# Shaping a Minibinder for Adenylate Kinase

The target was adenylate kinase from the Parcubacteria group, an enzyme that transfers phosphate between adenine nucleotides. The site was a mostly helical surface where hydrophobic side chains lay among polar and charged ones.

Target sequence: MIKTFILMGLTGSGKGKQAELLSNKTGFPVISTGGRLREIVKVGDAVGKKVAEIMNSGDLVPSWFVQYIFQQALFGIGENDGVIFEGACRMEPEARLFTEVCEWLDRDFRVLYFKVSNATVAERLRKRQKIEDRQDDDPAVFQSRLKNFHEHTVPAVEYFRSINKVIDIDGEPLPDAVFAELWQKISAL

Starting minibinder, 66 residues: QKIDFSNMTLKEFFELGQIIMKKNKNSSEAFDLFMRLFSLYEKNGGDWYKFMSPEDKKLLDKFLSQ

Computed backbone of the complex, before any changes:
Amino acid sequence: MIKTFILMGLTGSGKGKQAELLSNKTGFPVISTGGRLREIVKVGDAVGKKVAEIMNSGDLVPSWFVQYIFQQALFGIGENDGVIFEGACRMEPEARLFTEVCEWLDRDFRVLYFKVSNATVAERLRKRQKIEDRQDDDPAVFQSRLKNFHEHTVPAVEYFRSINKVIDIDGEPLPDAVFAELWQKISAL
Amino acid sequence: QKIDFSNMTLKEFFELGQIIMKKNKNSSEAFDLFMRLFSLYEKNGGDWYKFMSPEDKKLLDKFLSQ
Repeated sequence: MIKTFILMGLTGSGKGKQAELLSNKTGFPVISTGGRLREIVKVGDAVGKKVAEIMNSGDLVPSWFVQYIFQQALFGIGENDGVIFEGACRMEPEARLFTEVCEWLDRDFRVLYFKVSNATVAERLRKRQKIEDRQDDDPAVFQSRLKNFHEHTVPAVEYFRSINKVIDIDGEPLPDAVFAELWQKISAL
Repeated sequence: QKIDFSNMTLKEFFELGQIIMKKNKNSSEAFDLFMRLFSLYEKNGGDWYKFMSPEDKKLLDKFLSQ
């Protein structure tokens, strides 16, 4: 069974909920960029203080630091341990480096790509903003995230597709139905 | 002032989207139009405009004139 997964999809595609469901089913930890950054901040050393400054200013952590995070996770687990990544491989160079590291470790992986219509994303973000008031649900912020996703992340997905690592998942149904499809597809690996 | 909708690059399309949203104070209606237009862009590429419904073309003109 494949034990390394990268969950990819636009904001509002449901990938975060699916990461949670997959983790509950497999026992594999989820490594998210935000969660790792908070852990690094808690250490309170020089690196943690730099990360805290960046996060407090509202700036994005550099791409090379995100790459360090996923490499640290990959190097820190045994060859038979599983892991789920969320927030890795935001652009094609990161995807290529991830692949190179996994090949060097003889660690196979799959990308779970959650596809959802723009109409559904718009509806989900409207409902979520009403309930949760998240910053990334603001239409102006979302438009910027959509632009970055299509300019940078879609090419990363297409790279992974070119090396036969992508499993497309219909994100339109309710979460349990999305997970049923996901589980069926990865259980056959 | 006159926007050429033909053969738009992805960058130009998102610049149009920013104009629509800014002129309409990030309204839900402007956002919904933008997302419909993006669906046409994804399906048809840079010549997305010629696939718009007459109703949405009128709405786009309204939102650009704000």

The binder's first two helices covered the target's hydrophobic Pro139, Phe142 and Leu146. Around this patch, helix 1 reached the target's Gln143, Lys147, His150 and Glu151, while helix 2 met its Asn118 and Arg126.

Each variant was built from the best design so far, called the reference, and compared with it. All structures and changes in binding were computed, and none was tested by experiment.

## The hydrophobic patch and its borders

Mutating the binder's Met35 to Ala was predicted to destabilize the complex greatly. From helix 2, methionine had rested against the target's Asn118, Phe142 and Leu146, and without it the binder could not be placed reliably. Alanine probably left this surface poorly covered in the starting design, which remained the reference.

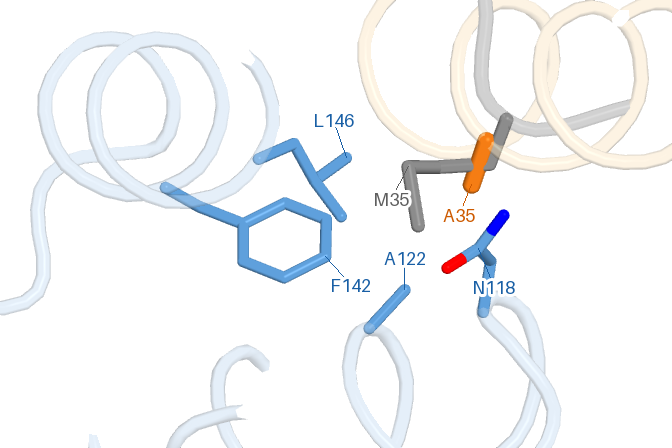
Met35 to Ala, with the old side chain in gray, the new one in orange, and target Asn118, Phe142 and Leu146 in blue. These views use one predicted model apiece and draw its polar contacts as dashes; the text goes by what most predictions agree on, which may be fewer bonds.

Changing Gln18 to Leu in helix 1 gave a poorer predicted binder. Glutamine had only grazed the target's Gln143, whereas leucine touched Ala140 and formed a backbone hydrogen bond to Gln143. The binder's Gly17 lost its own backbone bond to that residue, however, so the new contacts may have come at the cost of a shifted helix.

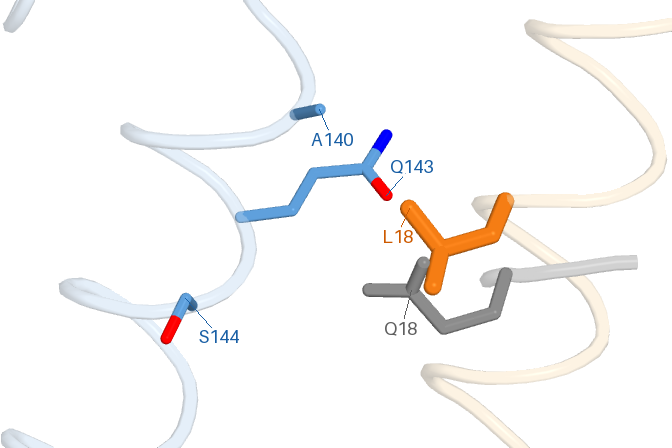
Gln18 to Leu beside target Ala140, Gln143 and Ser144.

A variant combining Leu10 to Gln, Ser28 to Phe and Met35 to Ala was predicted to bind worse. In the reference, Leu10 lay against the target's His150 and Glu151, Ser28 just reached Arg126, and Met35 covered the patch. The variant had no dependable bound model, so the loss could not be traced to particular contacts.

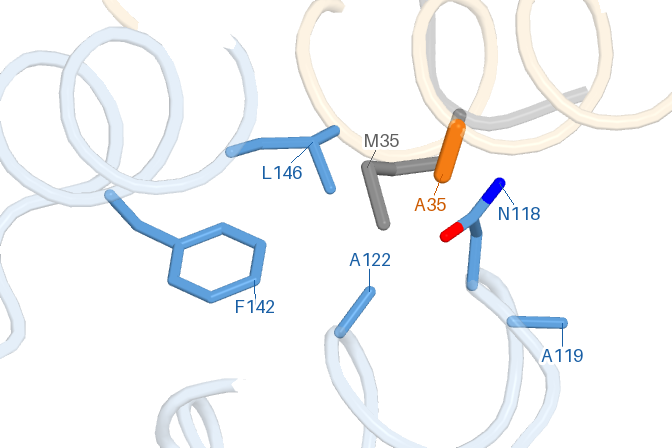
Met35 to Ala among target Asn118, Ala122, Phe142 and Leu146.

With Phe14 to Lys in helix 1, computed binding went down sharply. The ring had lain on the target's Leu146 and Lys147, and the variant's position on the target was uncertain. Lysine plausibly removed hydrophobic cover while bringing a positive charge near Lys147.

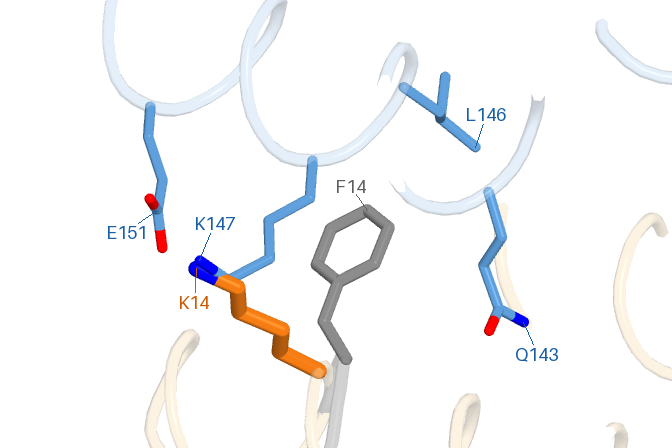
Phe14 to Lys, overlaid on the earlier design's pose, near target Gln143, Leu146, Lys147 and Glu151.

The helix 2 mutation Phe31 to Met was predicted to stabilize the complex. Methionine kept the ring's contacts with the target's Pro139 and Phe142 but gave up Ala122, and the binder's loop residue Asn26 gained a contact with Pro139. A flexible side chain may have let the loop settle closer. This variant became the reference.

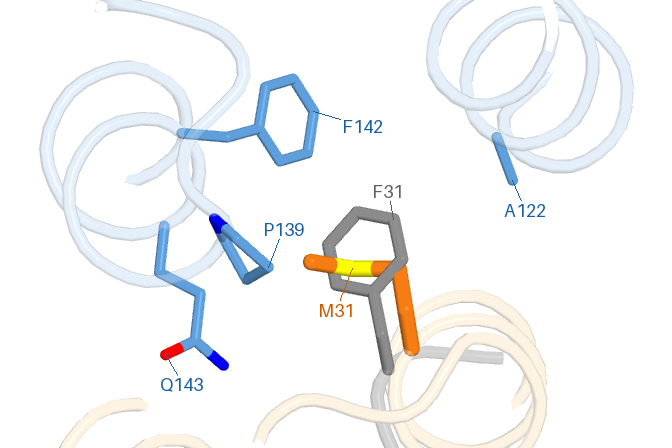
Phe31 to Met facing target Ala122, Pro139 and Phe142.

## Helix 2 between the target's Arg126 and Asn118

Together, Asn26 to Tyr, Ser28 to Phe and Asp32 to Leu were predicted to diminish binding severely. No reliable bound arrangement emerged. Leucine could not preserve Asp32's salt bridge to the target's Arg126, and tyrosine may have crowded Pro139, although neither effect was isolated.

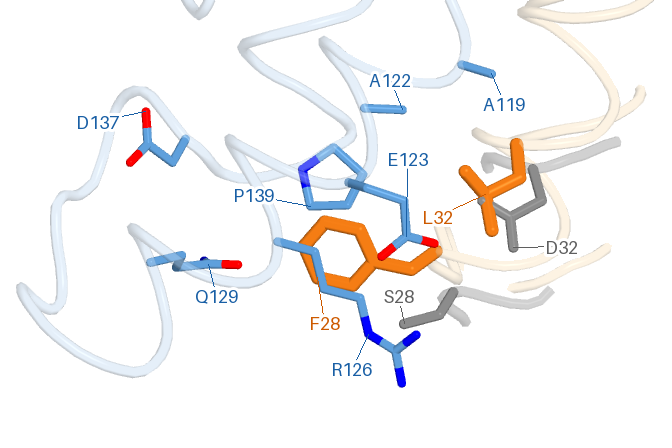
Ser28 to Phe and Asp32 to Leu near target Ala122, Arg126, Gln129 and Pro139.

Combining Gln18 to Glu, Ser28 to Phe and Ser39 to Asp produced a far poorer predicted binder. Ser39 had hydrogen-bonded to the target's Asn118, while the other two positions had made only marginal contact. The new complex was too uncertain to reveal a cause.

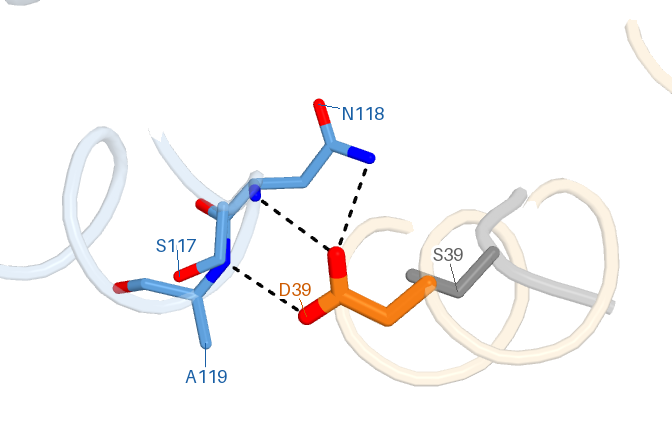
Ser39 to Asp beside target Ser117, Asn118 and Ala119.

When Ser28 to Phe, Met35 to Ala and Ser39 to Asp were made together, computed binding went up. Phe28 spread over the target's Arg126, Gln129 and Pro139. Asp39 kept the hydrogen bond to Asn118, touched Ser117, and added bonds to the backbone of Asn118 and Ala119, whose NH groups would suit a carboxylate. Ala35 retained Asn118 and Phe142 but no longer reached Val121 or Leu146.

Each mutation had appeared earlier in a poorer variant, so context evidently mattered. One interpretation is that shrinking residue 35 let helix 2 approach closely enough for Phe28 and Asp39 to engage. All three were carried into the new reference.

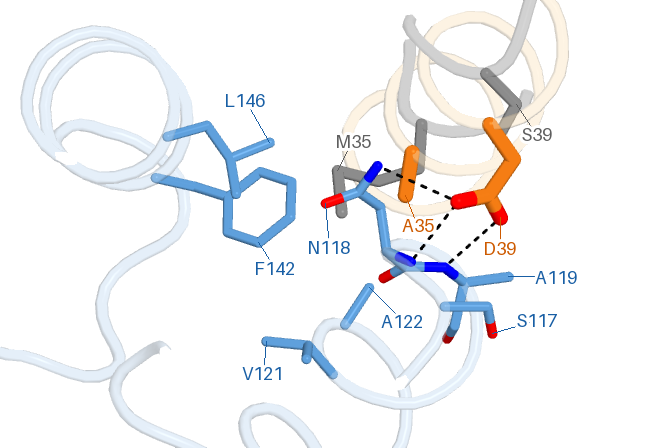
Met35 to Ala and Ser39 to Asp with target Ser117, Asn118, Ala119, Phe142 and Leu146.

## The face along the target's Pro139 to His150

The variant bearing Phe34 to Glu, Phe38 to Met and Glu42 to Met was predicted to bind worse. Glu34 hydrogen-bonded to the target's Gln143 but lost Phe142, Met38 kept the former ring's partners, and Met42 exchanged a hydrogen bond to Asn118 for contact with His150. Placing a charge against the hydrophobic patch was a plausible cost.

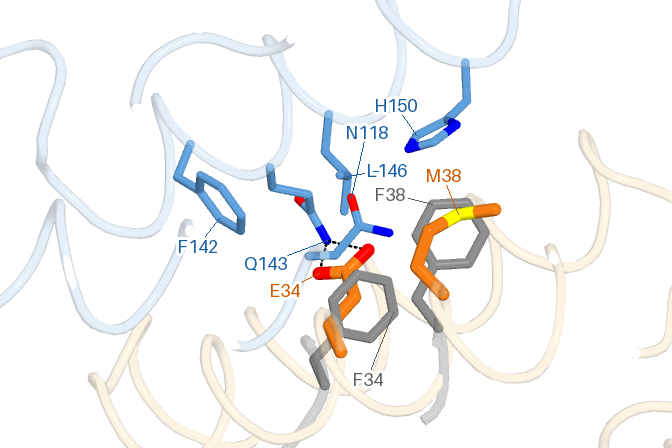
Phe38 to Met and Phe34 to Glu against target Asn118, Phe142, Gln143, Leu146 and His150.

Ser27 to Lys, Phe28 to Leu and Phe34 to Tyr were jointly predicted to destabilize the complex. Lys27 reached the target's Pro139 and Tyr34 kept the same neighbors, but Leu28 fell short of Gln129. The binder's Phe14, Gln18 and Met21 also lost contacts, suggesting a loosening of helix 1.

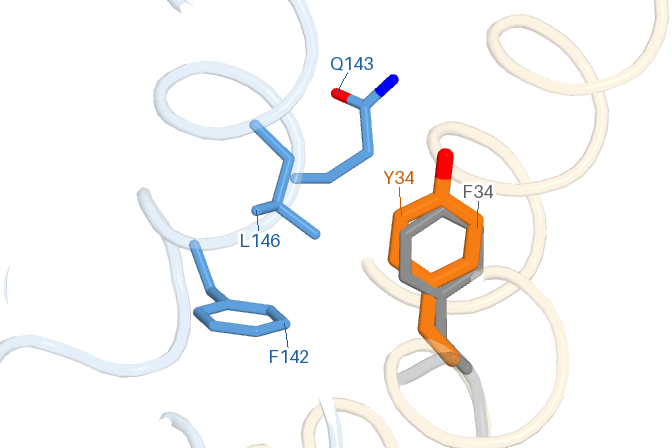
Phe34 to Tyr beside target Phe142, Gln143 and Leu146.

After Phe14 to Met, Met21 to Arg and Ala35 to Ile, computed binding went down steeply. The binder had no trustworthy placement. Phe14 had covered the target's Gln143, Leu146 and Lys147, and Met21 had touched Pro139 and Gln143. Disturbing these contacts, or wedging a branched isoleucine against Asn118 and Phe142, could have been responsible.

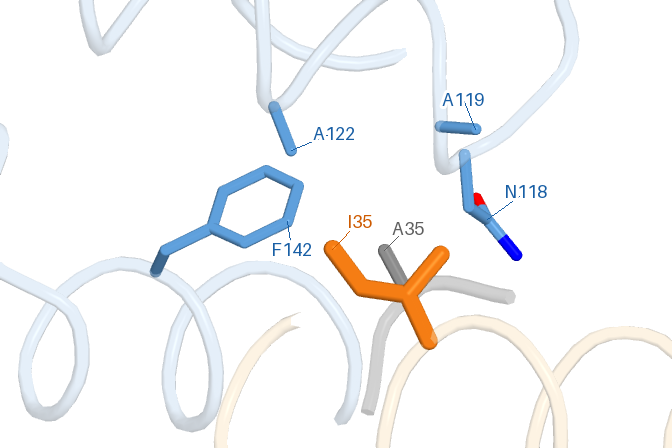
Ala35 to Ile among target Asn118, Ala119, Ala122 and Phe142.

The combination of Leu10 to Gln, Lys11 to Asp and Phe38 to Ala was predicted to boost binding. Neither Leu10 nor Lys11 had held a steady contact in the reference. Gln10 only brushed the target's His150 and Glu151, and Asp11 sat near the like charge of Glu151, so neither offered an obvious benefit.

Ala38 kept the target's Asn118 while releasing Leu146 and His150, and the binder's Phe14 and Glu42 now leaned on His150. Removing the large ring may have allowed this rearrangement, though the mutation was never tested alone. The variant became the reference.

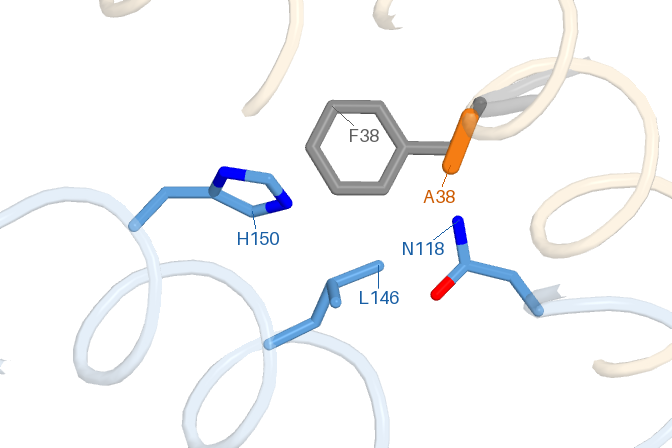
Phe38 to Ala near target Asn118, Leu146 and His150.

Introducing Gln10 to Leu, Phe28 to Pro and Met31 to Phe gave a much poorer predicted binder. Leu10 touched the target's His150 and Phe31 kept methionine's partners, but Pro28 lost Pro139 and scarcely reached Arg126. The binder's Phe14 also lost its hold on Gln143 and His150. These losses apparently outweighed gains that included a salt bridge from Asp11 to the target's Lys147.

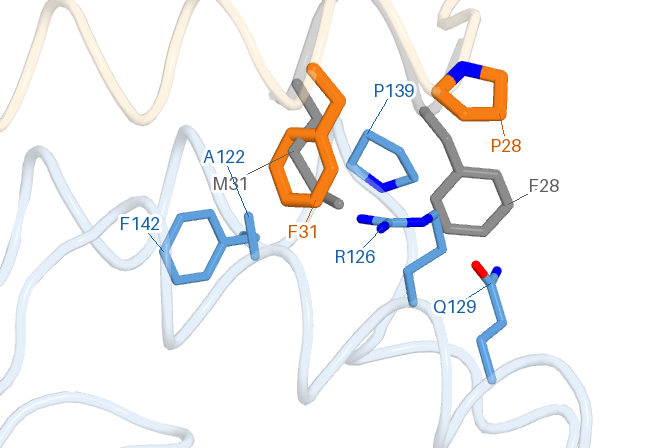
Met31 to Phe and Phe28 to Pro with target Ala122, Arg126, Pro139 and Phe142.

Gln10 to Lys, Phe14 to Tyr and Gln18 to Glu left computed binding essentially unchanged. Tyr14 no longer lay on the target's His150, but preserved the backbone bond to Gln143 and the contacts with Leu146 and Lys147. Binder positions 10 and 18 stayed peripheral, which may explain their tolerance of charge. The reference was retained.

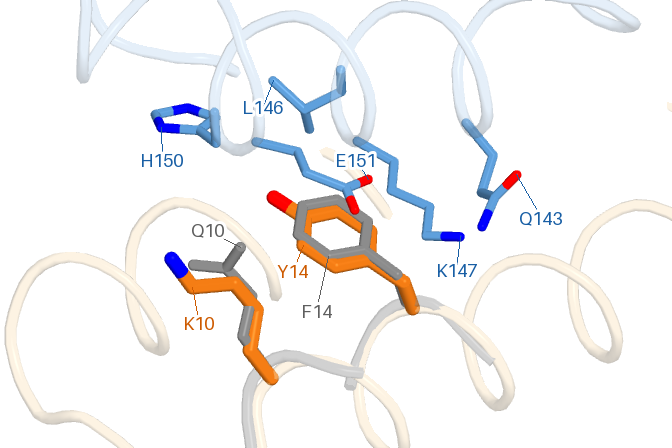
Phe14 to Tyr and Gln10 to Lys near target Gln143, Leu146, Lys147 and His150.

## The rim around the target's Asn118 and Pro139

The single mutation Asp39 to Asn was predicted to destabilize the complex greatly. Asparagine still bonded to the target's Asn118, but lost the Ala119 backbone bond and the Ser117 contact. Because the side chains are nearly equal in size, the result pointed to the carboxylate, which carries a charge and accepts hydrogen bonds through both oxygens.

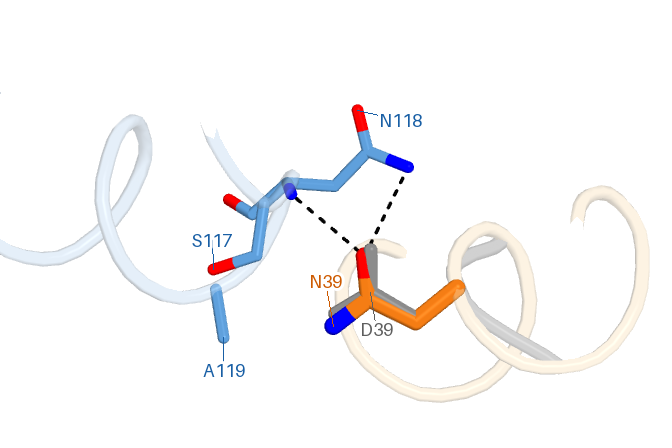
Asp39 to Asn beside target Ser117, Asn118 and Ala119.

A variant with Gln18 to Leu, Phe28 to Val and Glu29 to Asp was predicted to bind about as well as the reference, and was not adopted. Leu18 settled against the target's Gln143, perhaps compensating for Val28, which kept Arg126 but lost Pro139. Binder residue 29 made no lasting contact in either form.

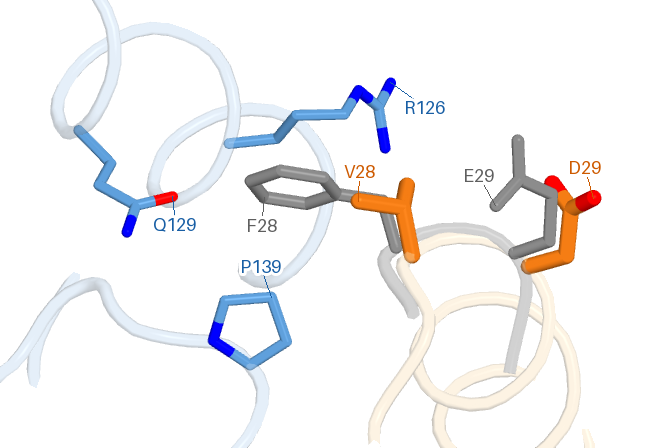
Phe28 to Val and Glu29 to Asp with target Arg126, Gln129 and Pro139.

Made together, Phe14 to Tyr, Met21 to Trp and Ala38 to Gln were predicted to diminish binding strongly. Tyr14 lost the target's Leu146 and His150, Gln38 extended to Leu146, and Trp21 remained on Pro139. Since Tyr14 had been tolerated in another combination, added bulk at position 21 or 38 may have displaced its ring.

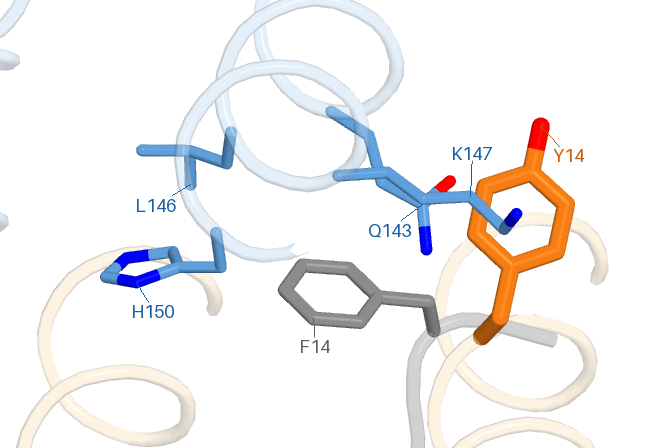
Phe14 to Tyr facing target Gln143, Leu146, Lys147 and His150.

With the loop mutation Ser27 to Tyr, computed binding went down. Tyrosine lay on the target's Pro139, which serine had hardly touched, but the binder's Met21 lost Pro139 and its Asn26 lost Ala140. The ring appeared to gain its contact at its neighbors' expense.

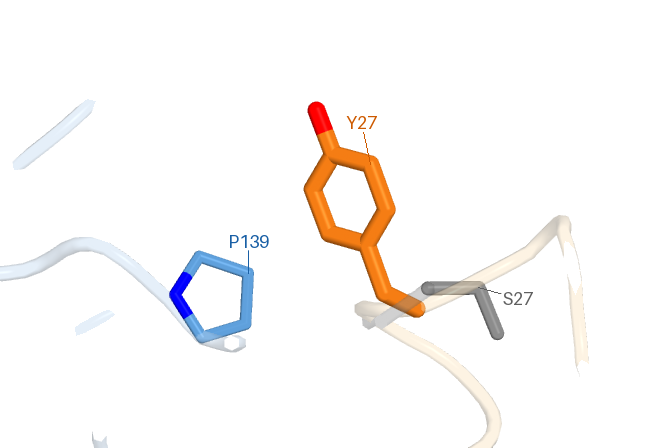
Ser27 to Tyr next to target Pro139.

## The interface as a whole

The best design carried Leu10 to Gln, Lys11 to Asp, Ser28 to Phe, Phe31 to Met, Met35 to Ala, Phe38 to Ala and Ser39 to Asp. It was predicted to bind far better than the starting design, and its interface was modeled with confidence.

Final sequence: QKIDFSNMTQDEFFELGQIIMKKNKNSFEAMDLFARLADLYEKNGGDWYKFMSPEDKKLLDKFLSQ

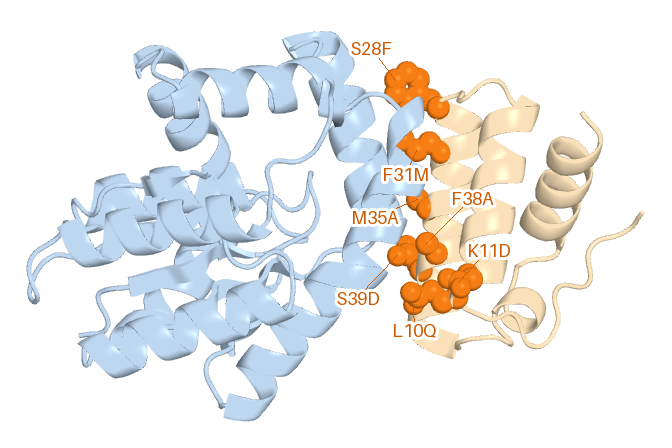
The final complex, with the target in pale blue, the binder in pale orange, and side chains that differ from the start as orange spheres.

The predictions favored a binder with aspartate at position 39, bonded to the backbone of the target's Asn118 and Ala119, and an aromatic ring at 14 over Leu146 and Lys147. They also favored methionine at 31 against Pro139 and Phe142. The best design held phenylalanines at 28 and 34, along with Asp32 paired to the target's Arg126 and Glu42 bonded to Asn118 and His150, although these positions were varied only in combinations and valine was tolerated at 28 in one.

Alanines at 35 and 38 were favored alongside their accompanying mutations, whereas Ala35 alone was strongly disfavored. The predictions also argued against lysine at 14, asparagine at 39 and tyrosine at 27, and less directly against proline at 28, a charge at 34 or renewed bulk at 35 and 38. A new contact often brought no predicted benefit when neighboring residues lost theirs.